# Reading the interface between a minibinder and a thioesterase superfamily protein

The surface this binder covers is the exposed edge of a β-strand and a neighbouring helix, rich in tyrosines and bordered by charged side chains. It belongs to a thioesterase superfamily protein from Candidatus Omnitrophota.

Target sequence: MDSHTIDIRVRYADTDQMGVVYYSNYLVWFEIARTEFFRAIGMEYKKIEEERCIYLPVVEVYCRYKKPAKYDDNIFITTKVKEIGDSKIIFEYEIKKEDRIITIGNTTHVFINKEGKLIPIPEDIKQKLK

Starting minibinder, 92 residues: MRRFVVRVRTRWGSEFELQLFTDLRVLRVEVEVGPDFVRVRYRFDEDGEVEFKVGLLKPDPDPSKELEMRVRRYRDGDEYVLEIELRRVPAQ

Backbone model:
């Protein structure tokens, strides 16, 4: 199991009139980072859904804001797996600006089929997430 | 008919609940959280949307403390619930 880091340039659309990033926009950044984490370990999220009918909806998000991100900041988001359960996975995120942590968070996901029923995490997926 | 509920609570004294009743299929719920407002947008199959924007009436009691946001999403029978909690905590 490894971490994966991406960078994002904060856009005007991410911010209020004062150039400060909306609290909820960090969740969009978590999603982007998580998607790239999956790609980096060879597990394209779109293919898992379309080819295997396995879905990973978010059931809980935690975000702690230490310092605000602002328009035109260059931020680095590091994603790693915090916990792997039977049908649940928790991702952990760390956002840095100028080598300082400004935000930490996690997302909790459950594995479901197309009927919305909870399923055990497939073993091949567990192996890639380790 | 389905009931979609968004509950927002700040630990410094603001809380509210939005309810939407519809037979339409909701494709996405988008939530924007700012320092003094919450905006919720429901998007439907037919390119329609409904938007709620609610101002938070209570001022932030201590902006020097760090902000924590928790979001939970779950289903309770015919209710599809999104809960958002905001609180200020000591810096670490």
């Amino acid at each position: 199991m490894d971490s994966h880091t991406i960078d994002i340039r904060v856009r005007y659309a991410d911010t209020d009139q004062m150039g400060v990033v909306y609290y909820s926009n960090y969740l969009v950044w978590f999603e982007i980072a998580r998607t790239e984490f999956f790609r980096a370990i060879g597990m394209e999220y779109k293919k898992i859904e379309e080819e295997r009918c396995i879905y990973l909806p978010v059931v809980e998000v935690y975000c702690r804001y230490k310092k605000p991100a602002k328009y035109d900041d260059n931020i680095f988001i590091t994603t790693k797996v915090k916990e792997i359960g039977d049908s649940k996975i928790i991702f952990e995120y760390e956002i840095k600006k100028e080598d300082r942590i400004i935000t930490i968070g996690n997302t909790t996901h459950v594995f479901i089929n197309k009927e919305g029923k909870l399923i055990p995490i497939p073993e091949d997926i567990k192996q890639k997430l380790k | 008919m389905r009931r979609f509920v968004v509950r927002v609570r700040t630990r410094w004294g603001s809380e509210f609940e939005l309810q939407l009743f519809t037979d339409l299929r909701v494709l996405r719920v988008e939530v924007e959280v700012g320092p003094d407002f919450v905006r919720v947008r429901y998007r439907f199959d037919e390119d329609g949307e409904v938007e709620f924007k609610v101002g938070l009436l209570k001022p932030d009691p201590d902006p020097s403390k760090e902000l924590e946001m928790r979001v939970r999403r779950y289903r309770d029978g015919d209710e599809y619930v999104l809960e958002i909690e905001l609180r200020r905590v000591p810096a670490q």

Binder strand 6 pairs with the target strand through backbone hydrogen bonds, joining binder L67, M69, V71 and R73 to target Y65, C63, V61 and V59, respectively. Binder V33 and F37 cover target Y22, Y23 and S24, while the binder's C-terminal end lies against target R64.

All structures and outcomes here are computed predictions, untested by experiment. Each step makes one substitution in the working design, the best one so far, and is judged against it.

## Step 1: V89A

Q: What happens when binder V89, on strand 7, shrinks to alanine?

A: V89A is predicted to weaken binding, so valine stays. Both side chains rest against target R64, but alanine probably covers less of it. A new hydrogen bond from binder D60 to target Y23 does not make up the difference.

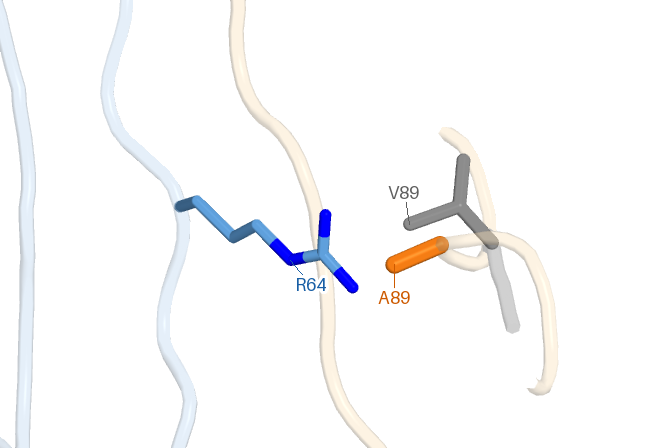
V89A is shown with target R64, with the old side chain in gray, the new one in orange and the target in blue. Each close-up shows one of several predicted models, with close polar atoms joined by dashes; a bond that most other predictions lack is treated as absent in the text.

## Step 2: R72H

Q: How does histidine compare with arginine at binder position 72, on strand 6?

A: R72H gives a predicted loss and is dropped. Histidine still lies against target E60, and binder V71 gains packing with target V61. Being shorter and mostly uncharged, histidine is probably a poorer partner for the acidic E60.

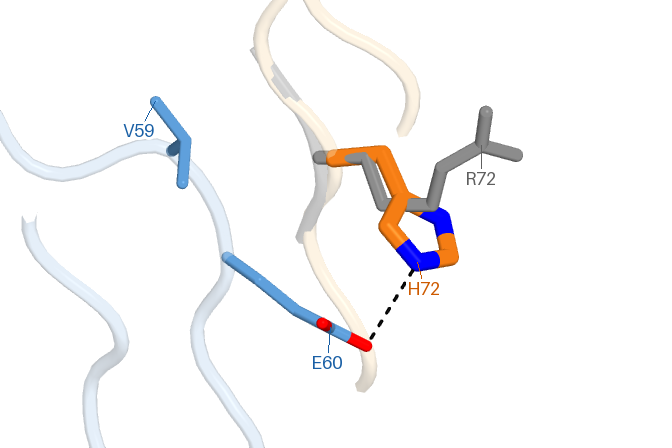
R72H is shown with target V59 and E60.

## Step 3: V89L

Q: What follows from lengthening binder V89 to leucine?

A: V89L is predicted to weaken binding and is not kept. Leucine still touches target R64, but the hydrogen bond from the backbone of binder P90 to that arginine disappears. The longer side chain may nudge this pair out of alignment.

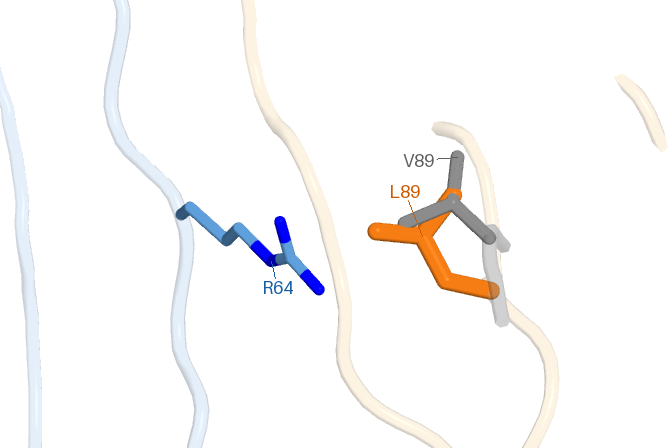
V89L is shown beside target R64.

## Step 4: E32F

Q: What does an aromatic ring do in place of binder E32, on strand 3?

A: E32F leaves predicted binding about the same, and glutamate stays. The glutamate only grazes target Y22 and S24, and phenylalanine only grazes S24, so the ring apparently finds little to cover. Binder V71 also picks up packing with target V61.

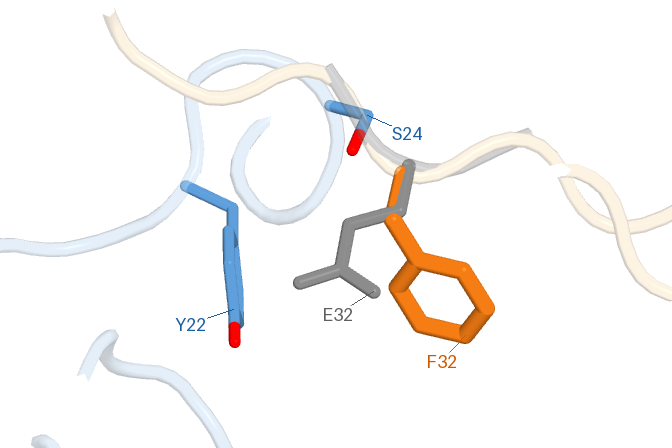
E32F is shown with target Y22 and S24.

## Step 5: A91N

Q: How does asparagine fare in place of binder A91, in the C-terminal loop?

A: A91N brings a predicted loss and is set aside. Alanine brushes target R64, whereas asparagine makes no lasting contact with the target. So small a difference in contacts does not clearly explain the result.

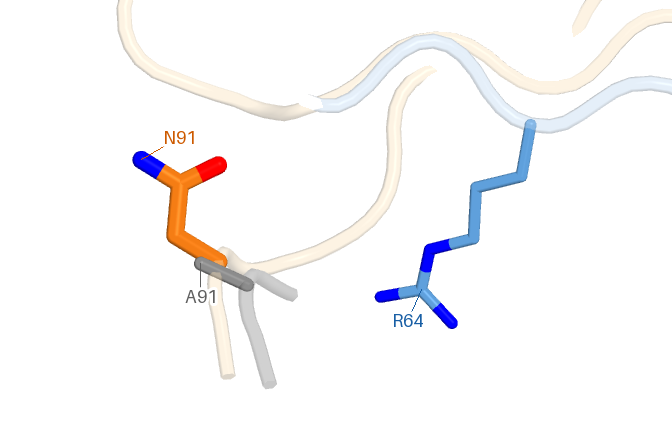
A91N is shown near target R64.

## Step 6: V71G

Q: What happens when binder V71, on strand 6, becomes glycine?

A: V71G is predicted to weaken binding, so valine remains. The backbone bond to target V61 survives, but binder V33 loses its packing against target S24. Glycine is flexible and has no side chain, so it may loosen the strand and leave a gap.

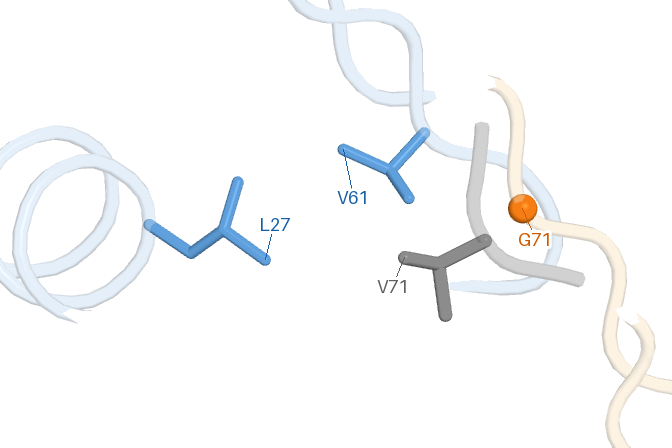
V71G is shown with target L27 and V61.

## Step 7: R11N

Q: What comes of exchanging R11, in a binder loop, for asparagine?

A: R11N is predicted to strengthen binding and enters the working design. Neither residue holds a steady contact with the target, so direct contacts do not explain the gain. An effect on loop shape or overall charge is possible.

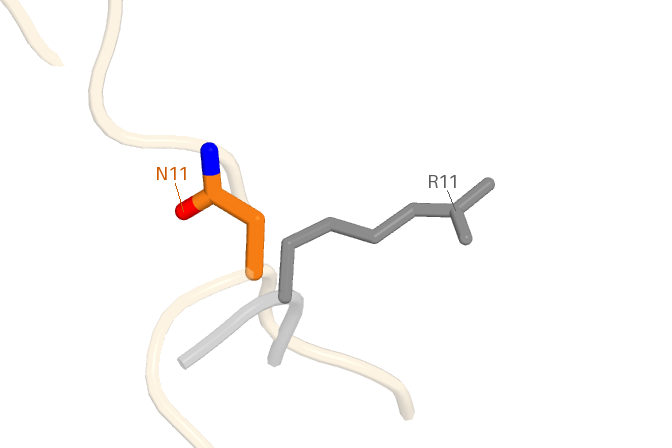
R11N is shown with no target residue close enough to draw.

## Step 8: M69Q

Q: How does glutamine, similar in length but polar, compare with binder M69 on strand 6?

A: M69Q causes a large predicted loss and is discarded. Methionine nestles against target Y23, L27 and Y65. Glutamine keeps the backbone bond to target C63 and both touches and hydrogen bonds to Y65, but it leaves Y23 and L27.

Binder V33 also loses its hydrogen bonding and packing with target S24, and new contacts from binder V71, R73 and R88 do not compensate. A polar amide probably suits this hydrophobic patch poorly.

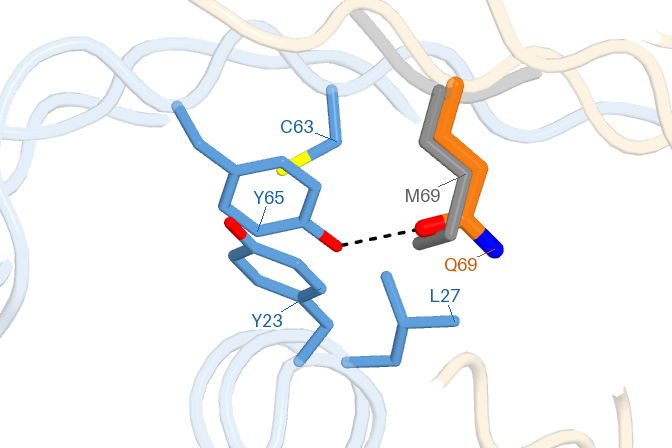
M69Q is shown among target Y23, L27, C63 and Y65.

## Step 9: V71N

Q: What is the effect of a polar asparagine in place of binder V71?

A: V71N makes no clear difference to predicted binding and is not adopted. The backbone bond to target V61 persists. Binder R70 loses its salt bridge to target E60, while binder E66 gains packing with target R64 and binder R88 a hydrogen bond to target Y23. These shifts may cancel out.

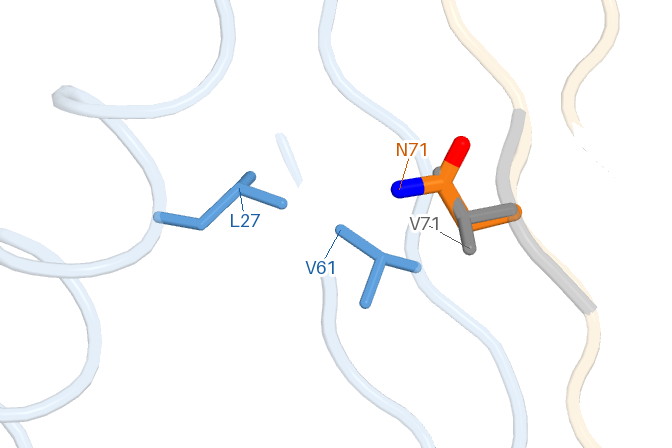
V71N is shown with target L27 and V61.

## Step 10: V71I

Q: What happens when binder V71 grows by one carbon to isoleucine?

A: V71I yields a predicted gain and joins R11N in the working design. Both residues make the same backbone bond to target V61, so no new contact accounts for it. Isoleucine keeps the β-branching that suits a strand and may fill the nearby space better.

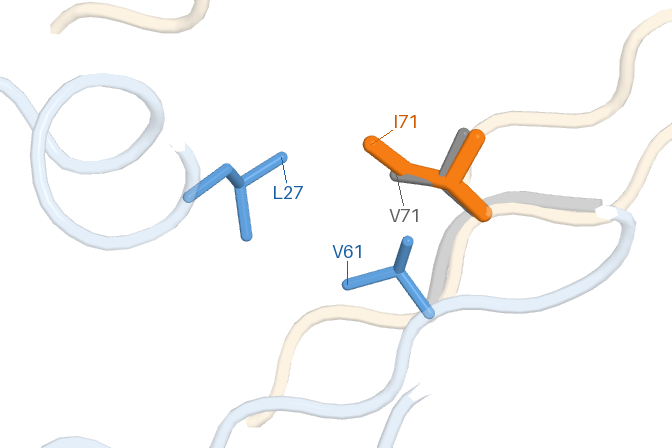
V71I is shown with target L27 and V61.

## Step 11: K58E

Q: What does reversing the charge of K58, in a binder loop, do?

A: K58E is predicted to be roughly neutral, and lysine stays. Neither side chain engages the target consistently, which probably explains why the charge matters little here.

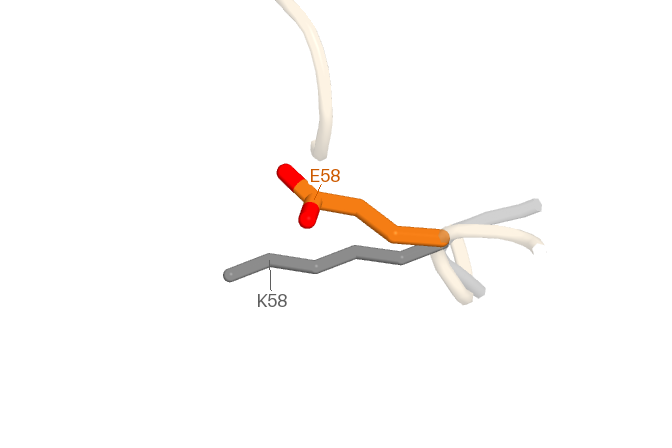
K58E is shown with no target residue near enough to draw.

## Step 12: Q92N

Q: What follows from shortening Q92, the binder's last residue, to asparagine?

A: Q92N leaves predicted binding essentially unchanged and is not carried forward. Glutamine leans on target R64, while asparagine instead hydrogen bonds to target K66. One peripheral contact seems to replace another of similar worth.

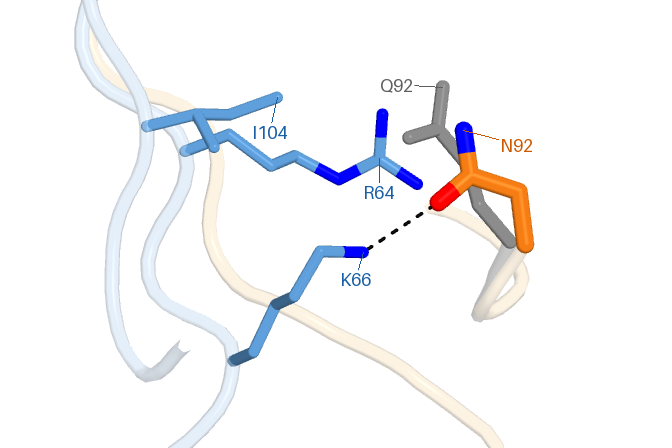
Q92N is shown with target R64, K66 and I104.

## Step 13: M69I

Q: How does another hydrophobic residue, isoleucine, fare in place of binder M69?

A: M69I is predicted to weaken binding greatly, so methionine stays. Isoleucine keeps the backbone bond to target C63 and the packing with target Y65, but trades contact with target L27 for Y23. Binder V33 and F37 lose their packing against target S24 and Y22, respectively, although binder R88 gains a hydrogen bond to target Y23.

Both replacements for M69 lose touch with target L27, suggesting that this site needs reach and flexibility as well as nonpolar character.

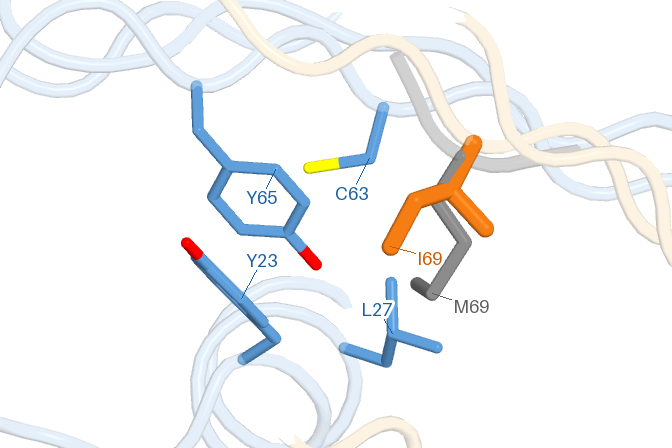
M69I is shown among target Y23, L27, C63 and Y65.

## Step 14: I71A

Q: What happens when binder I71 is trimmed to alanine?

A: I71A produces a predicted loss, and isoleucine is retained. The backbone bond to target V61 holds. Binder R70 loses its salt bridge to target E60, and binder R88 gains a hydrogen bond to target Y23. Both shifts also accompany the neutral V71N, so the smaller side chain is the likelier cause.

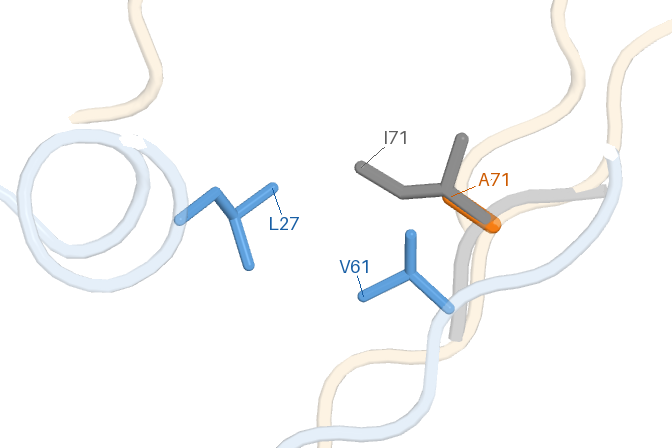
I71A is shown with target L27 and V61.

## Step 15: E68F

Q: What does phenylalanine do in place of binder E68, on strand 6?

A: E68F brings a large predicted loss and is rejected. Glutamate lies against target Y62 and R64, forming a hydrogen bond with the tyrosine and a salt bridge with the arginine. Phenylalanine touches both but can make neither bond.

Binder V89 and P90 also lose their contacts with target R64, and binder R72 its salt bridge to target E60. The glutamate may hold R64 in position for the binder's C-terminal end.

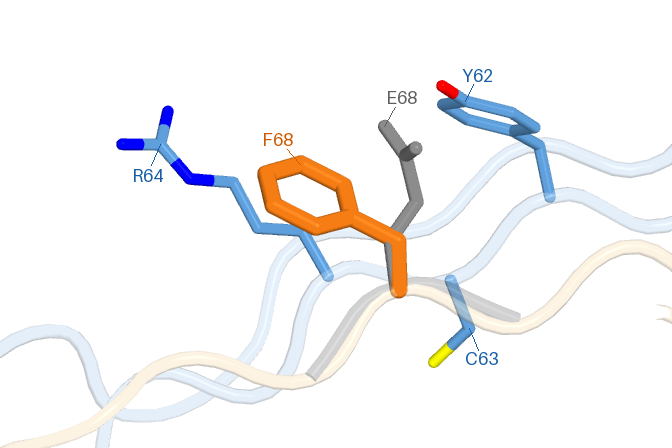
E68F is shown with target Y62, C63 and R64.

## Step 16: I71R

Q: What is the result of exchanging binder I71 for arginine?

A: I71R is predicted to weaken binding sharply and is dropped. The backbone bond to target V61 is gone, arginine finds no stable contact, and the binder sits differently on the target. A long, charged side chain probably cannot fit here in the original arrangement.

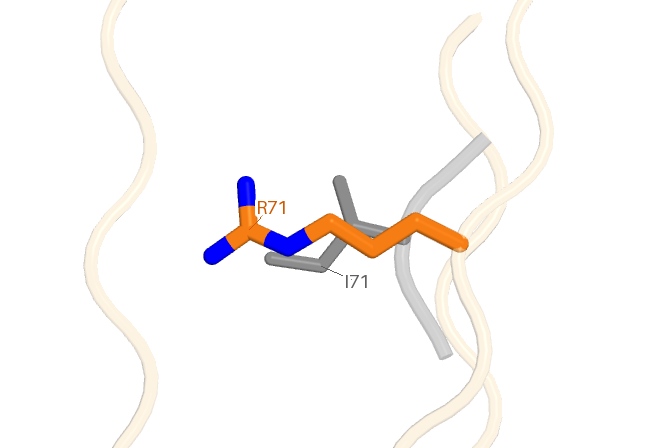
I71R is shown with the old binder laid onto the new pose and no target residue close enough to draw.

## Step 17: I71L

Q: How does leucine compare with its isomer at binder position 71?

A: I71L is predicted to bind about equally well, so isoleucine stays. Leucine keeps the backbone bond to target V61 and adds packing against target L27 and V61. Binder R88 gains a hydrogen bond to target Y23, while binder R70 loses its salt bridge to target E60. Added contacts need not amount to a predicted gain.

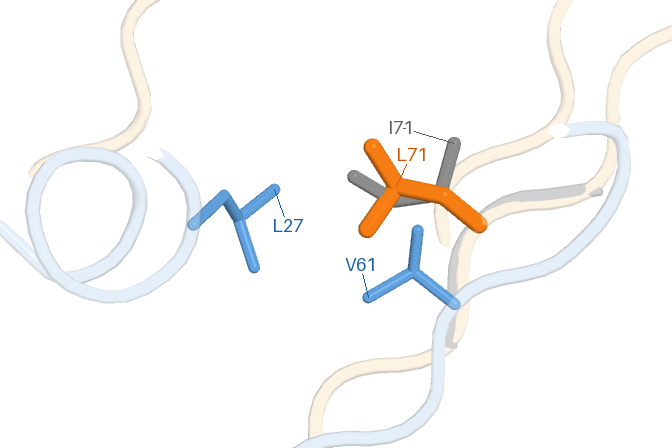
I71L is shown with target L27 and V61.

## Step 18: V89Y

Q: What happens when binder V89 becomes tyrosine?

A: V89Y gives a predicted loss and is not kept. Tyrosine still rests on target R64, but that arginine loses its hydrogen bond to the backbone of binder P90 and its packing with binder Q92. The ring may crowd the binder's tail, and a new hydrogen bond from binder R88 to target Y23 does not offset this.

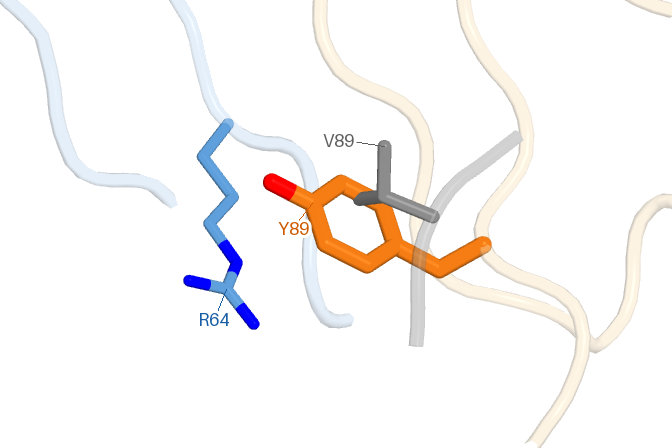
V89Y is shown beside target R64.

## The design with R11N and V71I

The best design overall carries R11N and V71I, which together give a large predicted gain over the start. Its interface is modelled with confidence.

Final sequence: MRRFVVRVRTNWGSEFELQLFTDLRVLRVEVEVGPDFVRVRYRFDEDGEVEFKVGLLKPDPDPSKELEMRIRRYRDGDEYVLEIELRRVPAQ

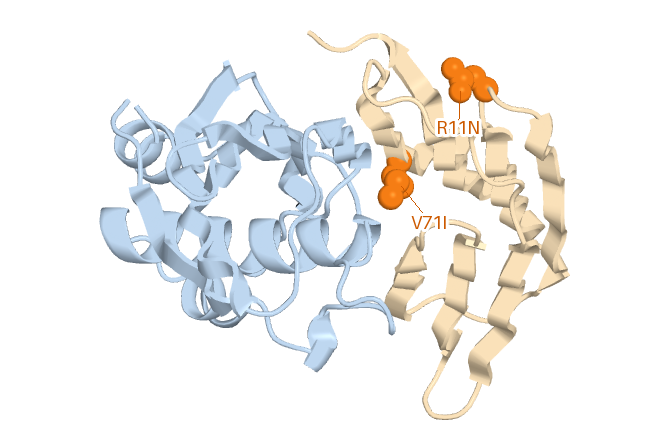
The whole final complex is shown with the target in pale blue, the binder in pale orange and the side chains changed by R11N and V71I as orange spheres.

## What this target wants from a binder

The predictions favor a binder strand that pairs with the backbone of target V59 through Y65, using binder positions 67, 69, 71 and 73, with binder V33 and F37 covering target Y22 to S24. Binder position 69 is best served by a long, flexible, nonpolar methionine that reaches target L27 and Y65. At binder position 71, isoleucine or leucine does best, although the tie between asparagine and valine suggests that size matters alongside hydrophobicity.

The predictions also favor complementary charges: glutamate at binder position 68 for target R64 and the hydroxyl of Y62, and arginine at binder position 72 for target E60. In the binder's tail, valine at 89 outperforms the smaller and larger residues tried, and alanine at 91 outperforms asparagine. Asparagine at binder position 11 is favored for reasons the contacts do not reveal, while the substitutions tried at 32, 58 and 92 matter little.

The models disfavor glycine or alanine at binder position 71. The changes to avoid most, given their large predicted losses, are glutamine or isoleucine at 69, phenylalanine at 68 and arginine at 71.